Designing a minibinder against a bacterial sigma 54 modulation protein

The target is the bacterial sigma 54 modulation protein / S30EA ribosomal protein.

Target sequence: MNIDIRAGDLTPTQAREMSTTVRNALRDVGHRIARVVVRVSALAGKRHAARNCVIEVHMTDGHVEYVEERQRRLGSALRRAVRRAWQAAARWVALQLPKRQTLRLPRRQTH

Starting binder: MSEMSEEELRAFARSYFEEAGLDLDSHPDAFEGVYQMYKEAKSREAFERALEIFIRLLKGFEAQ

A model of the two together, with the target as the first chain:
């Protein structure tokens, strides 16, 4: 899984911390993810500065999921965006396994 | 594909969450994901399998 942080106003430390956050959160589906692009911007025209965090999740099968979060603080925007990116990726992975009985997946008991 | 109302689908999903030890109503946006899986699944069987997989992934994610 390749992680690309795109932001004009982040320090190298902030970008590294963001990359670590993304990698950790997506770890359980990371083998199905080819690339993650994270775009961070500041929103002008608000009474308080806001952060916009857009995450693109490029799956290994070519499918792309796209989430956007807007919060006052970058950390909050990132955490919410990453959770939604995980959920979108997990949903796609779950839909793509119709007959793979050998994955280590929970199965309903066969009674 | 079977026709469940949104309320019926939520009740259906809640039973699957309970089996895994999770409370659907305590997980933000989880039902939105379930609803999208329901709309996109090719069959009822495919939806139920996807739902089970998703719940296990969610349980692992929340435990981190």
């Amino acid at each position: 899984m390749n992680i690309d942080i795109r932001a004009g106003d982040l320090t190298p430390t902030q970008a590294r911390e963001m990359s670590t956050t993304v990698r950790n959160a997506l770890r359980d589906v990371g083998h199905r993810i080819a690339r993650v692009v994270v775009r961070v911007s500041a929103l002008a025209g608000k009474r308080h500065a806001a952060r916009n965090c857009v995450i693109e999740v490029h799956m290994t099968d070519g499918h792309v999921e796209y989430v956007e979060e807007r919060q006052r603080r970058l950390g909050s925007a990132l955490r919410r965006a990453v959770r939604r990116a995980w959920q979108a990726a997990a949903r796609w992975v779950a839909l793509q396994l119709p007959k793979r009985q050998t994955l280590r997946l929970p199965r309903r008991q066969t009674h | 594909m079977s026709e469940m109302s949104e309320e019926e689908l939520r009740a259906f999903a809640r039973s699957y969450f309970e089996e895994a030890g999770l409370d659907l109503d305590s997980h933000p946006d989880a039902f939105e994901g379930v609803y999208q899986m329901y709309k996109e699944a090719k069959s009822r069987e495919a939806f139920e399998r996807a739902l089970e997989i998703f719940i296990r992934l969610l349980k692992g994610f929340e435990a981190q």

All structures and binding outcomes here are computer predictions, not measurements.

Problem, trial 1. What does E62D, near the end of the binder's third helix, do to the starting design?

Solution. It underperforms in silico, so the start remains the incumbent, the best design so far. Neither Glu62 nor the shorter Asp62 touches the target steadily. Elsewhere, binder Asp29 loses a backbone hydrogen bond to target Gln87, so the cost may be indirect.

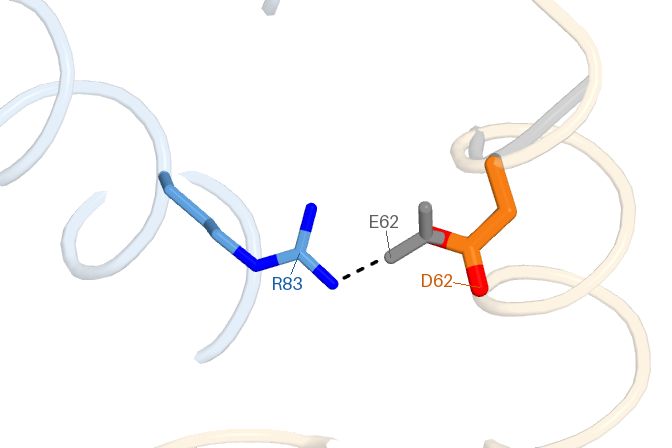
E62D near target Arg83, with the old side chain gray, the new one orange and target residues blue. Throughout, dashed lines are the polar contacts of just the one model drawn; the discussion ignores those that don't recur across predictions.

Problem, trial 2. How does R49L/R56L/E62M, all in helix 3, compare with the incumbent?

Solution. It underperforms by a wide margin. In the incumbent, binder Arg49 rests against target Pro98 and binder Arg56 against target Leu105, while the variant has no reliable placement on the target. Charged side chains become hydrophobic at all three sites, but the responsible mutation cannot be identified.

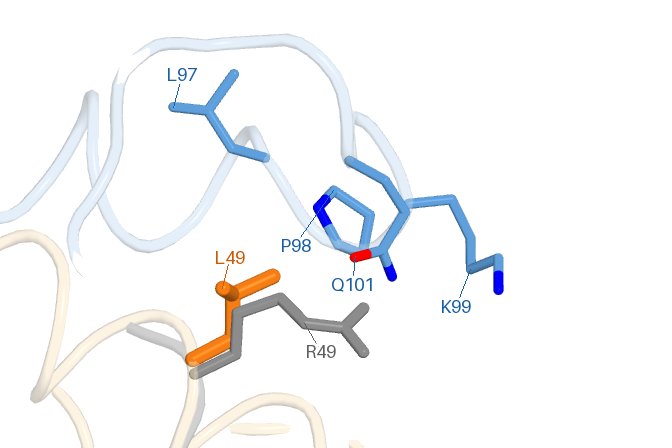
R49L laid onto the earlier pose, beside target Leu97, Pro98, Lys99 and Gln101.

Problem, trial 3. What comes of H27D, in the loop before helix 2?

Solution. The incumbent outperforms it in silico. Binder His27 has no lasting contact, whereas Asp27 forms a salt bridge with target Arg83, and binder Asp29 gains one with target Arg80. These favorable-looking pairs do not explain the decline, but they show that added salt bridges need not improve a design.

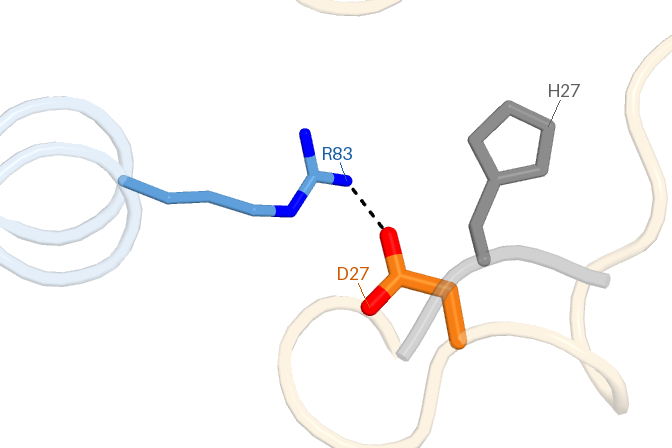
H27D with target Arg83.

Problem, trial 4. How does the design fare with M37I in helix 2?

Solution. It underperforms severely and is dropped. Binder Met37 lies against target Arg91 and Leu95, but with Ile37 no dependable complex is predicted. Isoleucine is shorter and branches close to the backbone, so it may fit poorly among the neighbors it has in this design.

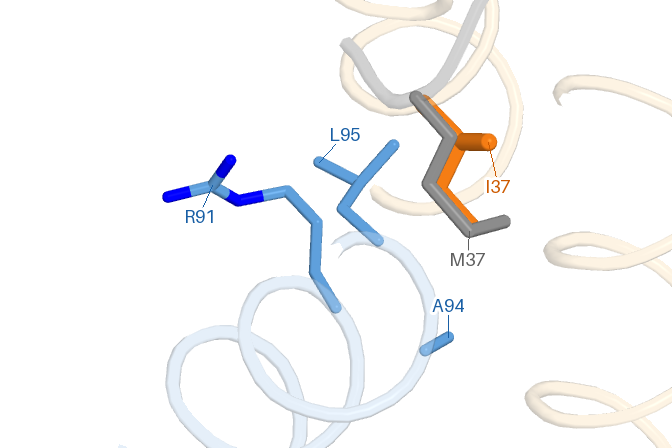
M37I with target Arg91, Ala94 and Leu95.

Problem, trial 5. What is the effect of G33T, also in helix 2?

Solution. G33T outperforms the start in silico and becomes the incumbent. Binder Gly33 only grazes target Gln87 and Arg91, whereas Thr33 settles against Arg91, plausibly filling space that glycine leaves empty. Nearby contacts shift too: the backbone hydrogen bond to target Gln87 passes from binder Asp29 to Pro28, and binder Phe54 trades target Arg91 for Trp86.

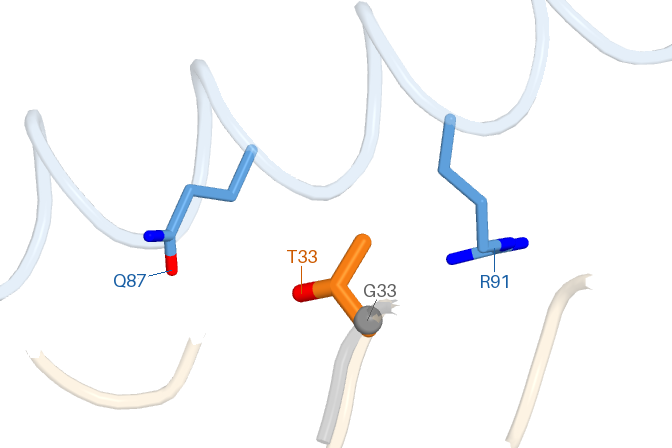
G33T with target Gln87 and Arg91.

Problem, trial 6. What happens with M37I/A46H/F54Y, spread over helices 2 and 3?

Solution. The combination outperforms the incumbent, and all three mutations are carried forward. Binder Ile37 keeps methionine's contacts with target Arg91 and Leu95. Binder His46 hydrogen bonds to the backbone of target Leu95, where Ala46 had no steady contact. Binder Tyr54 retains phenylalanine's packing against target Trp86 and Ala90 and adds a hydrogen bond to Gln87, which a ring hydroxyl makes possible.

Elsewhere, binder Thr33 gains a hydrogen bond to target Gln87 and Asp29 touches it, while Pro28 loses its bond. Binder Phe61 gains a backbone hydrogen bond with target Asp28. The added polar contacts may account for the gain, though no single mutation can be credited. M37I, so costly in trial 4, is tolerated in these new surroundings.

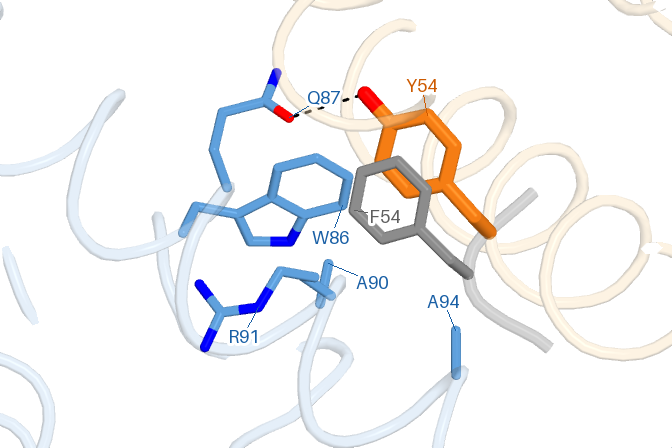
F54Y with target Trp86, Gln87, Ala90, Arg91 and Ala94.

Problem, trial 7. How does E40H/E52D/R56L, in helices 2 and 3, measure up?

Solution. It underperforms in silico. Binder His40 still touches target Leu95 but lacks Glu40's salt bridge to target Arg91, and binder Glu62 loses a bridge it now makes to target Arg83. Binder positions 52 and 56 have no steady contact before or after. The lost bridges are the visible change, but they are not shown to be the cause.

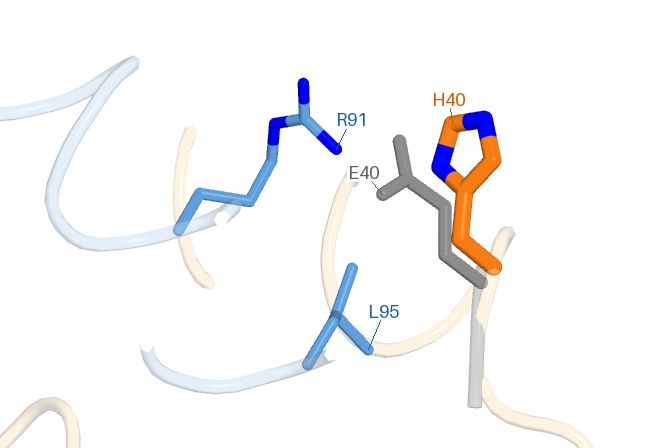
E40H with target Arg91 and Leu95.

Problem, trial 8. What does L57T do in helix 3?

Solution. This mutation underperforms the incumbent. Binder Leu57 covers a hydrophobic patch formed by target Val29, Trp86, Ala90 and Val93, whereas the smaller, more polar Thr57 reaches only Trp86. Binder Ile53 also parts from target Leu97, and the salt bridge to target Arg83 moves from binder Glu62 to Asp29. Poorer coverage of the patch is the likely cost.

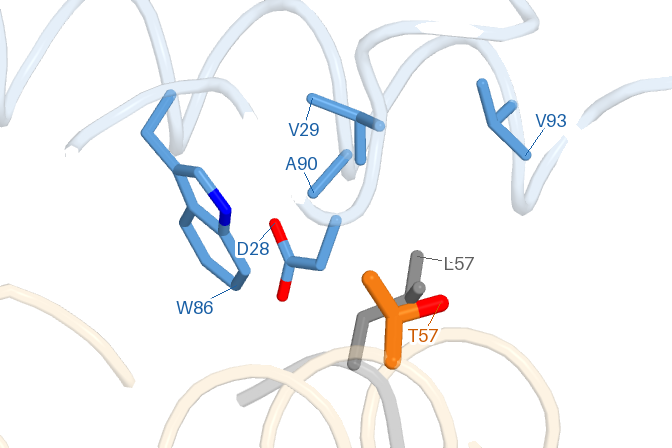
L57T with target Asp28, Val29, Trp86, Ala90 and Val93.

Problem, trial 9. Where does A41K/R49Y/L57E, in the loop after helix 2 and in helix 3, leave the design?

Solution. It underperforms heavily, with no trustworthy pose. In the incumbent, binder Ala41 just brushes target Leu95, and binder Arg49 sits near the like charge of target Arg107. Glu57 would put a charge on the hydrophobic patch that Leu57 covers. That is a plausible cause, consistent with trial 8, though the other mutations may contribute.

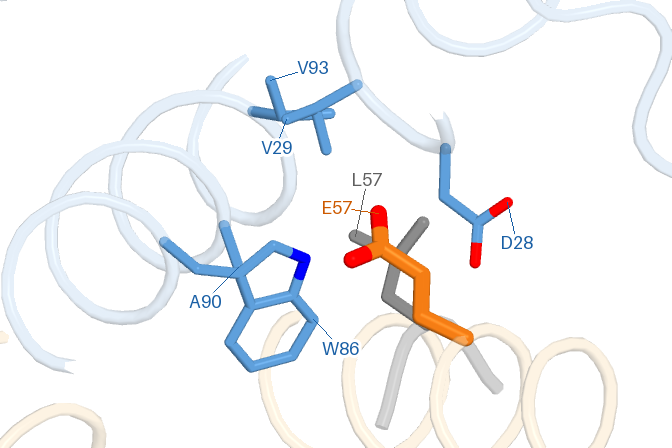
L57E laid onto the earlier pose, beside target Asp28, Val29, Trp86, Ala90 and Val93.

Problem, trial 10. What follows from H46Y/R49M/L58I, all in helix 3?

Solution. The incumbent far outperforms this variant, whose position on the target is unresolved. The mutations replace binder His46, which bonds to the target Leu95 backbone, and Leu58, which leans on target Trp86. Removing binder Arg49 should ease repulsion from target Arg107, but any such benefit is outweighed. The individual effects cannot be separated.

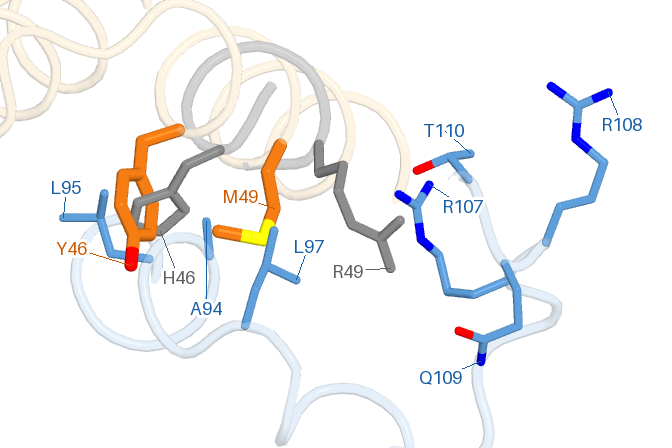
R49M and H46Y laid onto the earlier pose, beside target Ala94, Leu95, Leu97 and residues 107 to 110.

Problem, trial 11. How does I37L/A50Y/I53F, in helices 2 and 3, perform?

Solution. It underperforms sharply in silico. Binder Leu37 still meets target Arg91 and Leu95, Tyr50 keeps alanine's contacts with target Ala94 and Leu95, and Phe53 adds target Val93 to isoleucine's Ala94 and Leu97. However, binder Glu40 loses its bridge to target Arg91, and binder His46 its bond to the target Leu95 backbone. The bulky rings may push this end of the interface out of position.

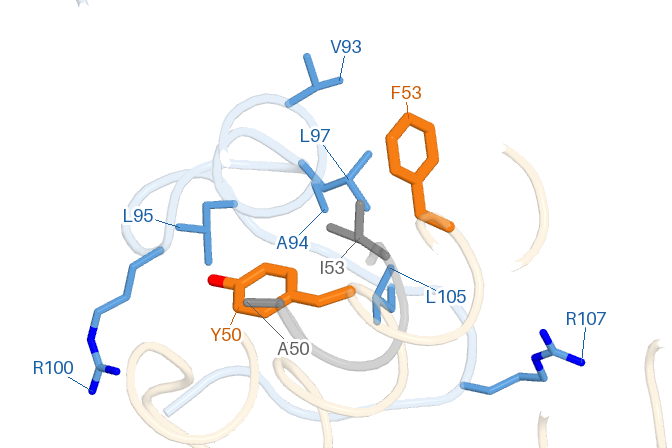
I53F and A50Y with target Val93, Ala94, Leu95, Leu97, Arg100, Leu105 and Arg107.

Problem, trial 12. What is the result of S26K/D29E/E62I, in a loop and helices 2 and 3?

Solution. It performs about as well as the incumbent, which stays. Binder Asp29 touches target Gln87, whereas the longer Glu29 forms a salt bridge with target Arg83. Binder Ile62 gives up glutamate's bridge to that same arginine, so the changes may cancel. Neither serine nor lysine at binder position 26 engages the target.

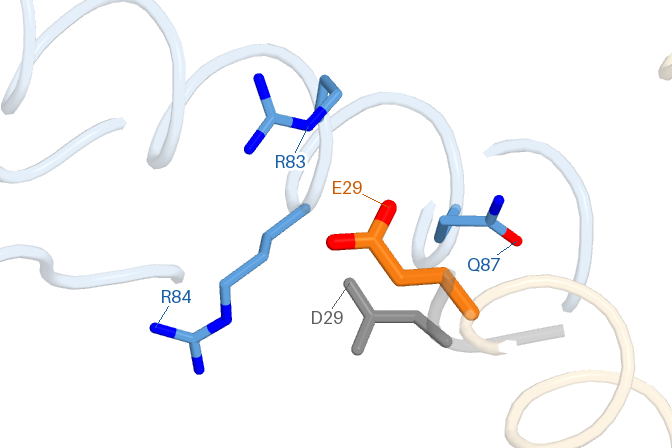
D29E with target Arg83, Arg84 and Gln87.

Problem, trial 13. How does the loop mutation H27E compare?

Solution. It is roughly level in silico and is not kept. Neither binder His27 nor Glu27 holds a target contact. Together with trial 3, this suggests that an acid here offers no advantage.

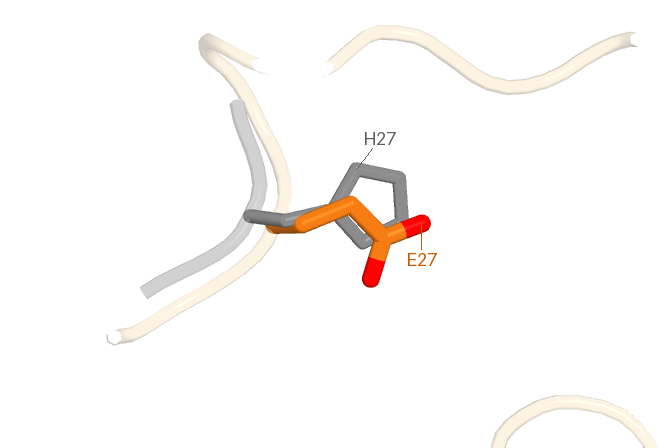
H27E, with no target residue close enough to be drawn.

Problem, trial 14. What does E40S do in helix 2?

Solution. The prediction hardly changes, and Glu40 stays. Binder Ser40 still touches target Leu95, but the bridge to target Arg91 disappears, as does the one from binder Glu62 to target Arg83. Both therefore seem dispensable here. Their loss alone probably does not explain trial 7, leaving the histidine itself or its companion mutations as suspects.

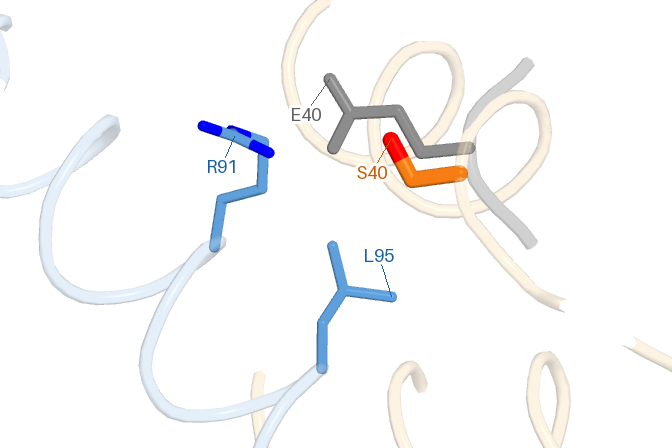
E40S with target Arg91 and Leu95.

Problem, trial 15. How does K39R, in helix 2, fare?

Solution. It about matches the incumbent and is set aside. Lysine and arginine carry the same charge, and neither engages the target from this site. Binder Phe61 loses its backbone hydrogen bond with target Asp28 at no evident cost.

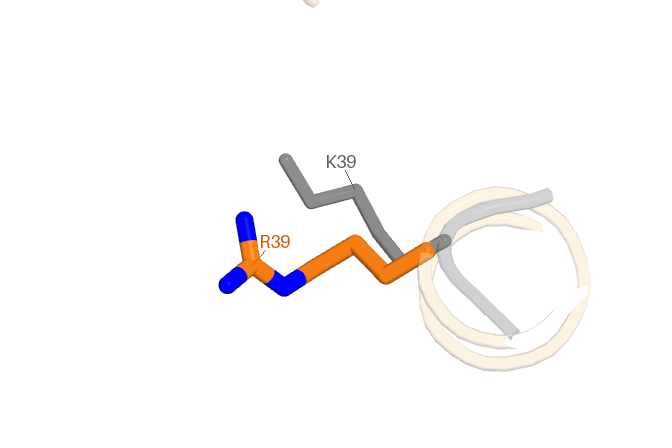
K39R, with no target residue near enough to be drawn.

Problem, trial 16. What comes of L58V in helix 3?

Solution. It neither outperforms nor underperforms appreciably, so Leu58 remains. The smaller binder Val58 still rests on target Trp86, which may be all this position requires. Binder Ile53, Leu57 and Phe61 lose touch with target Leu97, Val29 and Ala25, respectively, without a clear penalty.

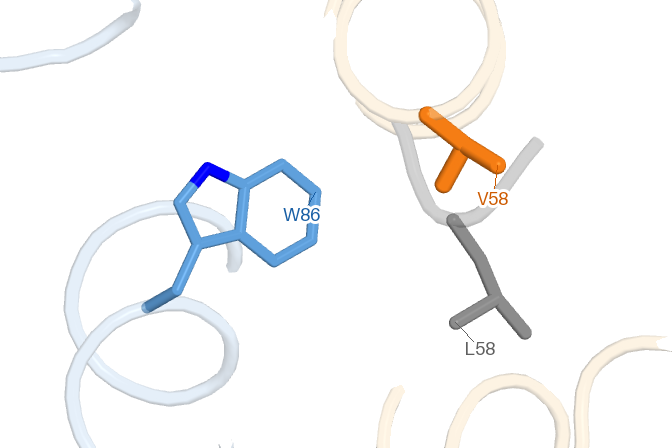
L58V with target Trp86.

Problem, trial 17. What happens with D29E/F31W/L58Y, in helices 2 and 3?

Solution. This set outperforms the incumbent in silico and takes its place. Binder Glu29 exchanges aspartate's contact with target Gln87 for a salt bridge to Arg83. Binder Tyr58 follows leucine in contacting target Trp86, now with a broad aromatic face. Binder Trp31, like Phe31, has no steady target contact, so any effect is presumably within the binder. Binder Ile53 and Phe61 lose target Leu97 and Ala25, respectively. No mutation is isolated, and D29E was also part of the neutral trial 12.

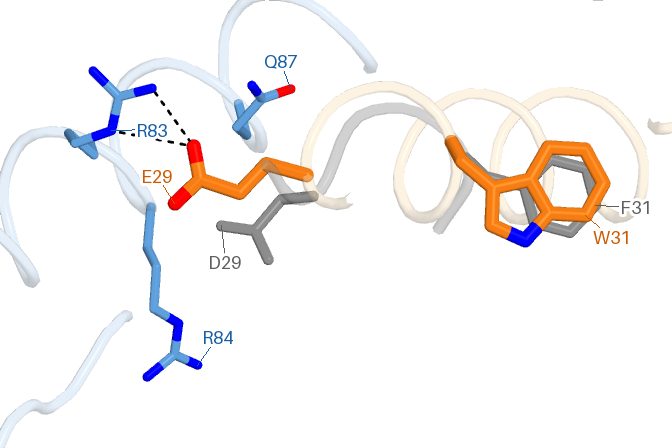
D29E and F31W with target Arg83, Arg84 and Gln87.

Problem, trial 18. How does E29F/R49A/Y58D, in helices 2 and 3, compare?

Solution. It underperforms greatly and is dropped. Binder Phe29 lies against target Arg83 and Gln87 but cannot form glutamate's salt bridge. Binder Asp58 scarcely reaches target Trp86, and a short, charged side chain is probably a poor partner for that ring. Binder Ala49 meets target Pro98, where Arg49 only skimmed Leu97, and binder Ile53 regains target Leu97. These gains evidently do not compensate, though the blame cannot be divided among the mutations.

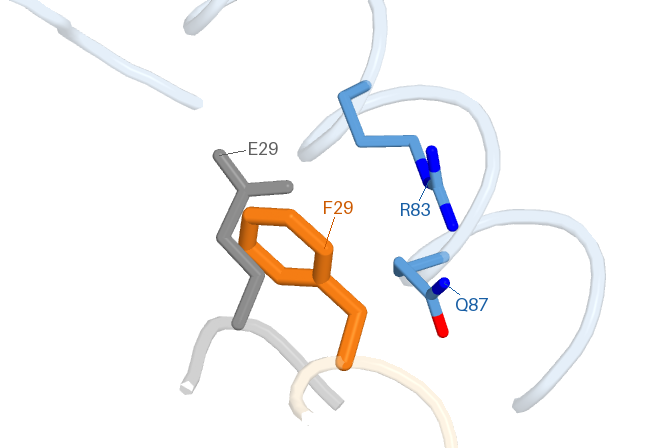
E29F with target Arg83 and Gln87.

The best design overall comes from trial 17. It carries D29E/F31W/G33T/M37I/A46H/F54Y/L58Y and far outperforms the start in silico, with a confidently predicted interface.

Final binder: MSEMSEEELRAFARSYFEEAGLDLDSHPEAWETVYQIYKEAKSREHFERALEIYIRLYKGFEAQ

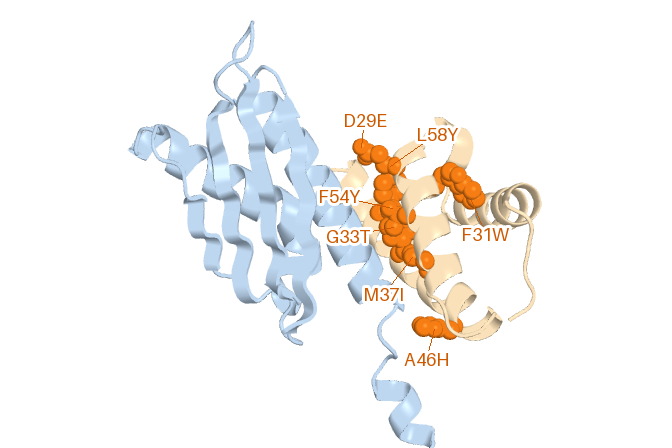
The final complex, with the target pale blue, the binder pale orange and side chains that differ from the start as orange spheres.

The predictions favor a binder that covers the target's helical face from Arg83 to Leu95. Around target Trp86, Ala90 and Val29, they favor nonpolar surface, supplied by binder Leu57 with Tyr54, Tyr58 and Phe61. Position 57 appears to need a sizable hydrophobic side chain, while position 58 accepts leucine, valine or tyrosine. Near target Arg91, Ala94 and Leu95, they favor compact packing from binder Ile37, Ala50 and Ile53, and threonine over glycine at 33.

Around this core, the favored design has hydrogen bonds from binder Thr33 and Tyr54 to target Gln87, and from binder His46 to the target Leu95 backbone. Binder Glu29 and Glu40 pair with target Arg83 and Arg91, although the Glu40 bridge appears optional.

The predictions argue against polar or charged replacements at binder position 57, an acid at 58, and large rings at 50 and 53 together. Replacing binder Arg49 also calls for caution, since every variant that does so fares far worse, though always alongside other mutations.